Designing a minibinder against a Sinomonas low molecular weight phosphatase family protein

The site considered here mixes positively charged side chains with nonpolar ones, across helices and a neighboring loop. Covering nonpolar surface is favorable, but covering a charge strips away its water, and a binder has to balance the two. The target is a low molecular weight phosphatase family protein from Sinomonas, possibly a single domain of it, and the binder is a 64-residue minibinder with three helices. All structures and outcomes below are computed predictions, unverified by measurement.

Target sequence: MDAAQPFNILVVCTGNVCRSPLAERWLQHRFDILAPGRTRVASAGTHALVGEPVAGPIAAIGLAEGVTFDGFAARQLEPQSIRAADLVLTAGREHLAEVLRAEPAALKRTFLIRELARILGDASFGAERRGVAEWRPGWKQAITRASAFRRAPSRDDEVTDPFRRGHAAYEAMASQLLPALDALQVYGERLV

Starting binder: MSEEEEVEEELKDVRNLKRYLYEIIKEIPGHKGDPEFKKEFKKLKKELVKEEKDLSKELKRLLR

In silico complex, binder last:
Amino acid sequence: MDAAQPFNILVVCTGNVCRSPLAERWLQHRFDILAPGRTRVASAGTHALVGEPVAGPIAAIGLAEGVTFDGFAARQLEPQSIRAADLVLTAGREHLAEVLRAEPAALKRTFLIRELARILGDASFGAERRGVAEWRPGWKQAITRASAFRRAPSRDDEVTDPFRRGHAAYEAMASQLLPALDALQVYGERLV
Amino acid sequence: MSEEEEVEEELKDVRNLKRYLYEIIKEIPGHKGDPEFKKEFKKLKKELVKEEKDLSKELKRLLR
């Protein structure tokens, strides 16, 4: 019997203690509600604080969103993680660049988080086509189509680095990141 | 979707990817001193240029 392969998502930021762990656990939680067992979300840092837990303010934001970070430890981005991912999500242009430096072949499946969210939320993207109503093939089709909607990578699509910059920086980061993650969930609802 | 429309979309995709690649390379520090990166980037660029050329020729054929 064929078990459906999970759709593999890798989220990348710098330290792997703020932006990418929050996105990892948020998406894992919400996608498990939509399509149980059909997604595996992981995260890594381009210059990771290897072995460290998430930053304290991230744990608090996560709790408010219904997610926890039990067992989380920061890890360094490795090329094999990029190769194993069906989708790579990046917090900023520098992370996108580092992914492509390591694996140029990932170009068509690597996006800024907010870039992909904006594309998936655009009325012209979602208006016409009855896509594949299966989780993995539907996501793969969406990603292929989304690459046609891409423009140059934009500073406006970055998620700010809040690390060691106080309450206001974490709030700014959350205000950029969480709505983008919600847009991915909203799109995923169309695949179930 | 017509055959023409499919080729036009693929051509648009390849052009967007080329543009994306050229913009993001500017953000990769130290790439000029990395010979393995240069090799892989050159290969990717060459593949995209060839794909664009092939699609352009196909589109011209379909429009006649």

The starting binder has no reliably predicted position on the target. Each candidate is made from the best design so far and compared with it, and every mutation is in the binder.

Variant H31L, modelled against the target, shows essentially no change in predicted affinity. It replaces a polar ring in the second helix with a nonpolar side chain. Neither version docks convincingly, so there are no contacts to compare, and the starting design stays.

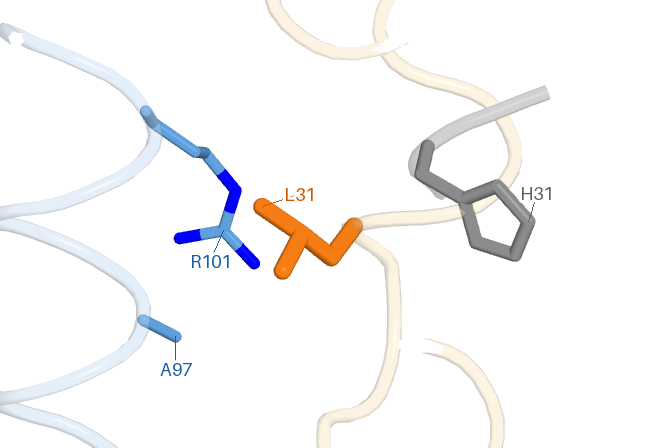
H31L near target A97 and R101, with the old binder laid onto the new pose, the old side chain gray, the new one orange and target residues blue. The close-ups each come from a single predicted structure, whose polar contacts are dashed; the discussion ignores those that don't recur across predictions.

Consider L17R, I28L and D34K, which together are predicted to worsen binding. They put a positive charge in the first helix, reshape a nonpolar loop residue and reverse a charge in another loop. Added positive charge may suit an arginine-rich site poorly, but without a dependable pose on either side that is conjecture. The set is dropped.

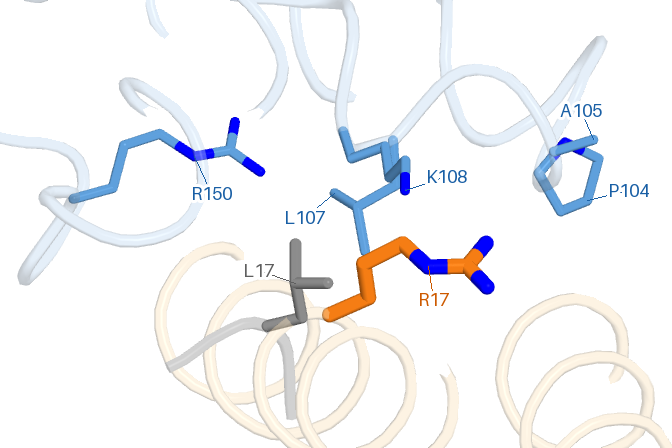
L17R with target P104, A105, L107, K108 and R150.

The prediction for E9D with D13V gives their effect on binding as favorable. The binder now settles on the target, with V13 in its first helix resting against target S147 and A148, while D9 makes no lasting contact. Valine can cover these small residues without the cost of burying an aspartate, which makes D13V the likelier cause, though the mutations are not tested apart. Both are carried forward.

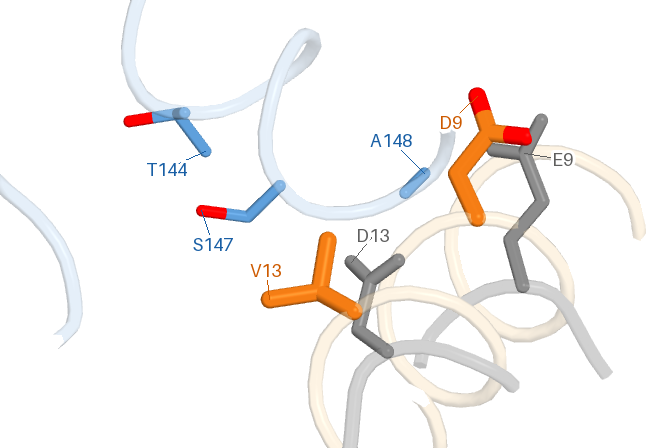
D13V and E9D with target T144, S147 and A148.

H31L, applied to this updated binder, yields a tighter predicted binder of the target. H31 only grazes target R101, whereas L31 packs against target A97, a small nonpolar patch suited to leucine. The fit adjusts elsewhere: binder V13 moves from target A148 to T144 and binder I28 reaches target R93, while binder K12 and Y20 ease off target A148 and L96, respectively. The same mutation made no difference earlier, perhaps because it helps only once the binder has a defined place to sit. L31 is kept.

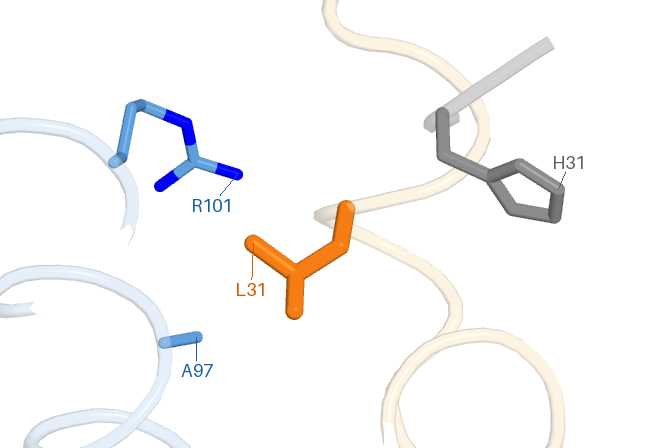
H31L with target A97 and R101, the old binder laid onto the new pose.

For I24D, I28D and L44Y, the computed call is much worse. Beforehand, binder I24 lies on target L100, I28 on target R93 and P153, and L44 on target P104. Afterward, no reliable pose remains. Charged aspartates are poor replacements on largely nonpolar surface, and tyrosine may crowd the proline, but the blame cannot be divided. None is retained.

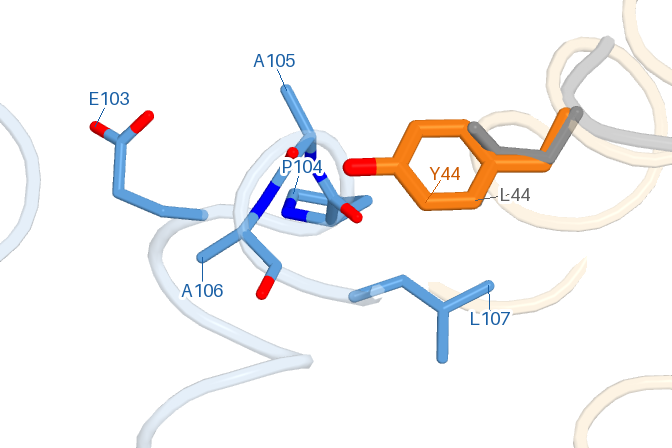
L44Y beside target residues E103 through L107, the variant laid onto the earlier design's pose.

Variant K12L, modelled against the target, leaves predicted affinity about where it was. Lysine and leucine at this first-helix position both just brush target A148. A more hydrophobic side chain apparently earns little when it covers so little, and K12 stays.

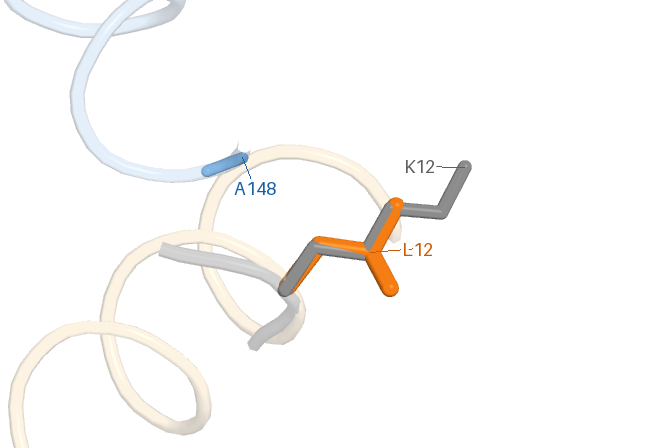
K12L with target A148.

Consider R19K, E23L and K32R, which as a group are expected to leave binding much as it is. K19 gives up the hydrogen bond from binder R19 to the backbone of target R150. L23 rests on target A152 as the glutamate did, and position 32 remains out of contact. Binder I28 gains target A97 and binder F41 gains target L100, while binder L44 leaves target P104. These changes may cancel, or each may matter little. The best design so far is unchanged.

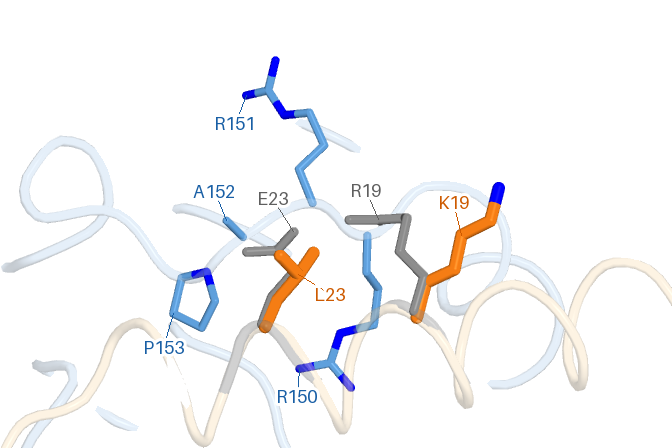
E23L and R19K with target R150, R151, A152 and P153.

The prediction for K12Y, N16T and Y20D is strongly unfavorable for binding. In the first helix, binder N16 had hydrogen bonds to the backbone of target S147, A148 and R150, and the shorter threonine keeps only the packing on A148. Binder Y20 had spread across target L107, R150, R151 and P153 and formed a hydrogen bond to R150; aspartate holds none of this, despite a charge that complements arginine. Y12 settles on target A148, and other contacts shift around it. Losing the amide and the aromatic ring probably outweighs any new packing, although neither loss is isolated. The candidate is set aside.

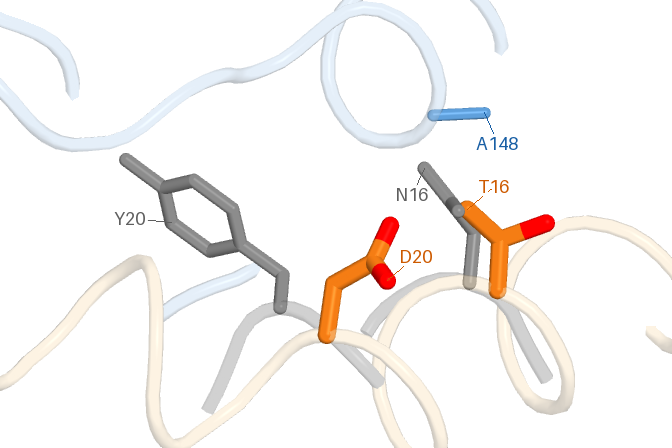
Y20D and N16T with target A148, the old binder laid onto the new pose.

E23H, I28F and L48F, applied together, yield a far tighter predicted binder. Where the loop residue I28 reached target R93 and P153, F28 also covers L96 and A97, bridging a target helix and the target loop. In the third helix, F48 packs against target K108, which leucine hardly reached. H23 keeps the contact with target A152 and removes a negative charge. Binder I24, L31 and F37 gain contacts with target P153, R101 and P104, respectively, while binder L17 leaves target L107, L44 leaves target P104, and R19 loses its backbone hydrogen bond. Broad rings lying on nonpolar residues and on the carbon stems of arginine and lysine plausibly explain the gain, but the credit belongs to the group. All three are carried forward.

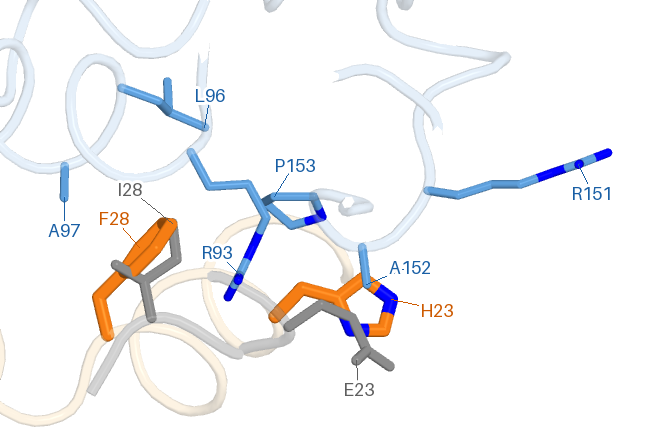
I28F and E23H with target R93, L96, A97, R151, A152 and P153.

For N16Y, L21P and F37R, the computed call is much worse. The binder loses its defined pose, and with it the backbone hydrogen bonds of N16, the packing of L21 on target L107, and that of F37 on target L100 and P104. Tyrosine is bulky for the asparagine's place, proline disrupts helices, and arginine brings charge onto a nonpolar patch. Any of these could be responsible, and all are dropped.

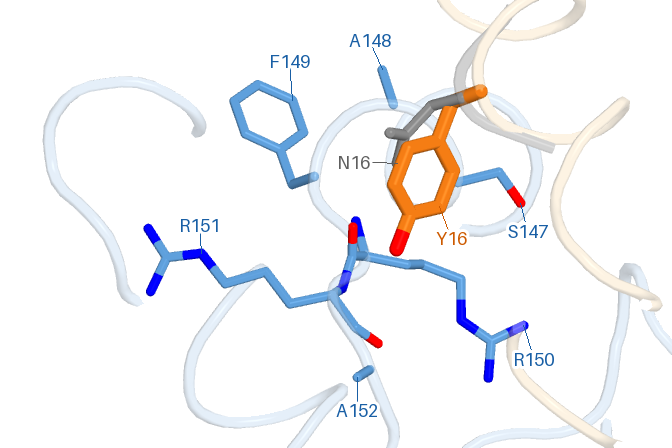
N16Y beside target residues S147 through A152, the variant laid onto the earlier design's pose.

Variant E40A, modelled against the target, shows a large loss in predicted affinity. Both glutamate and alanine at this third-helix position pack on target P104. The differences appear along the first helix, where binder V13 moves from target T144 to S147 and A148, K12 gains target A148 as N16 stops packing on it, and Y20 leaves target L107. This suggests a shifted pose, but the local contact does not explain so large a drop. E40 stays.

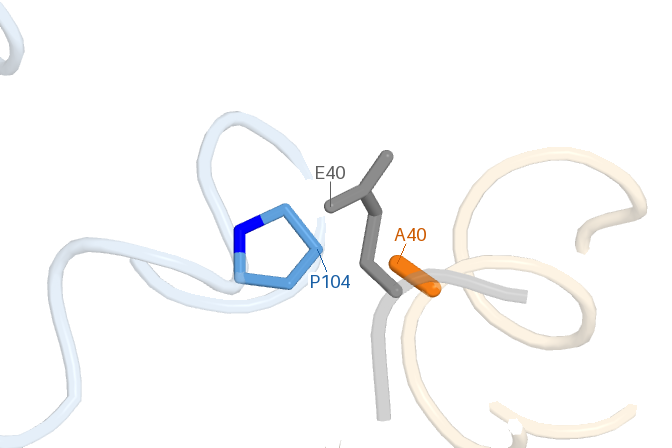
E40A with target P104.

Consider I24V, which is expected to make little difference to binding. Shortening this first-helix side chain by one carbon keeps its contact with target L100 and gives up target P153. Binder Y20 and F28 also cover that proline in the best design so far, which may be why the loss is tolerated. I24 remains.

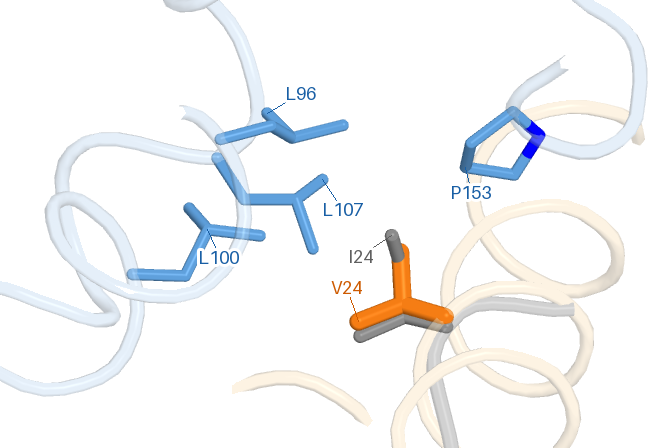
I24V with target L96, L100, L107 and P153.

The prediction for D9Y, I24V and F28A puts their effect on binding as heavily unfavorable. Binder D9 had sat near the like charge of target E128, and Y9 instead packs on target R145 and A148, with a hydrogen bond to the R145 backbone. V24 now touches target L96, A97 and L100, and binder V13 again slides off target T144. A28, however, scarcely reaches target A97, abandoning the surface that phenylalanine covered. Since I24V alone is about neutral and Y9 adds contacts, the missing ring is the likeliest cause, though F28A is not tested alone. The set is discarded.

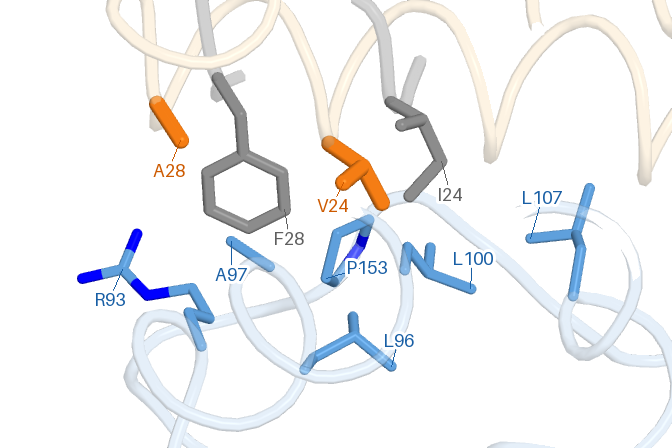
I24V and F28A with target R93, L96, A97, L100, L107 and P153.

E27T, G30S and E40A, applied together, yield a tighter predicted binder. At the end of the first helix, T27 trades the glutamate's salt bridge with target R93 for packing on R93 and P153. In the second helix, S30 forms a hydrogen bond to target R101, which glycine only skimmed. A40 still rests on target P104. An exposed salt bridge competes with water, so close packing and a new hydrogen bond may be worth more. E40A alone was strongly unfavorable, so its partners seem to offset or remove that cost, and nothing shows that alanine itself helps. All three are kept.

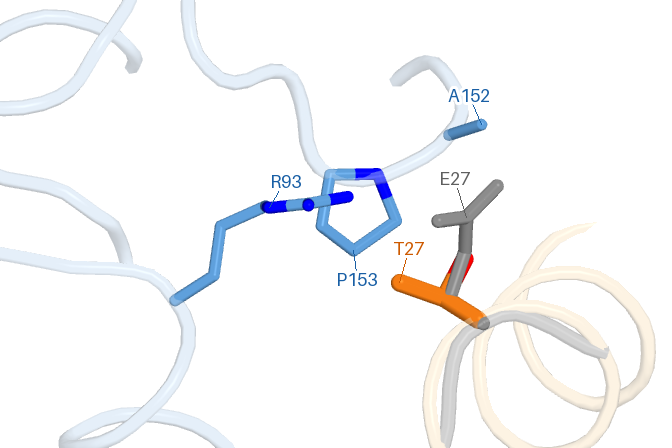
E27T with target R93, A152 and P153.

For L21S and K46Q, the computed call is no real difference. Serine gives up the packing of binder L21 on target L107, but F41, L44 and F48 of the binder's third helix move against that leucine, perhaps compensating. Position 46 is out of contact either way. Neither mutation is adopted.

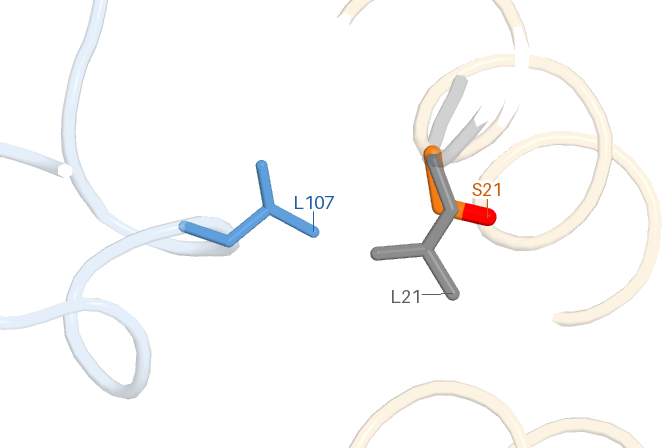
L21S with target L107.

Variant K12D with S56E, modelled against the target, shows no appreciable change in predicted affinity. D12 grazes target A148 as lysine did, and position 56 in the third helix has no stable contact before or after. Binder L21 slips off target L107 without evident cost. Added negative charge seems to accomplish little at these outlying positions, and the pair is not retained.

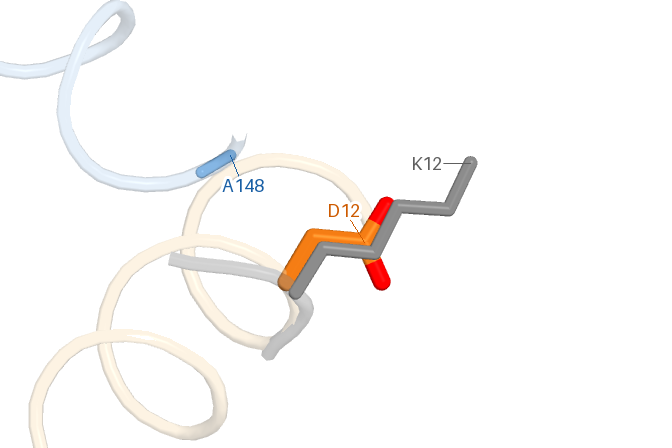
K12D with target A148.

Consider M1P with K12D, which are likewise expected to leave binding about the same. Proline at the binder's N-terminus just brushes target R130, where methionine had no lasting contact, and D12 again only skims target A148. Such marginal contacts apparently count for little, so the best design so far stands.

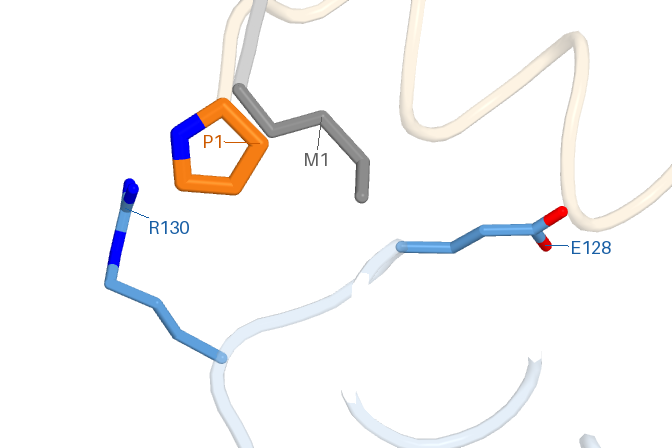
M1P with target E128 and R130.

The best design overall carries E9D, D13V, E23H, E27T, I28F, G30S, H31L, E40A and L48F. It has a confidently modelled interface and is predicted to bind far better than the starting binder.

Final binder: MSEEEEVEDELKVVRNLKRYLYHIIKTFPSLKGDPEFKKAFKKLKKEFVKEEKDLSKELKRLLR

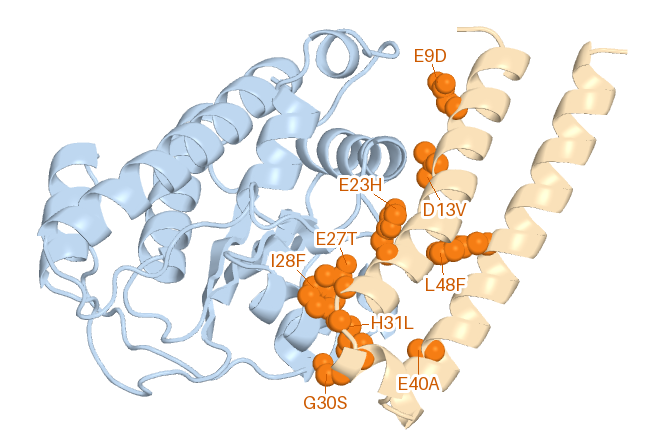
The whole final complex, with the target pale blue, the binder pale orange and the side chains that differ from the start as orange spheres.

Against this target, the predictions favor nonpolar cover of the surface formed by target L96, A97, L100, P104 and P153. The binder supplies an aromatic ring at 28, isoleucine or valine at 24, leucine at 31 and phenylalanine at 37. Further along, binder V13 covers target T144 and A148, and binder L17 and F48 lie against target K108. The favored polar groups are closely placed: the amide of binder N16 meets the backbone of target S147 and R150, binder Y20 combines a broad ring with a hydrogen bond to R150, and binder S30 and D34 engage target R101 through a hydrogen bond and a salt bridge. Much of this evidence comes from grouped mutations.

The predictions argue against charged replacements at binder positions 20, 24, 28 and 37, shrinking the ring at 28, replacing N16, and proline within the first helix. Alanine at 40 is favored only in the company of T27 and S30. Binder positions 1, 12, 46 and 56 appear tolerant of the changes tried, and serine at 21 seems acceptable when neighboring side chains cover target L107.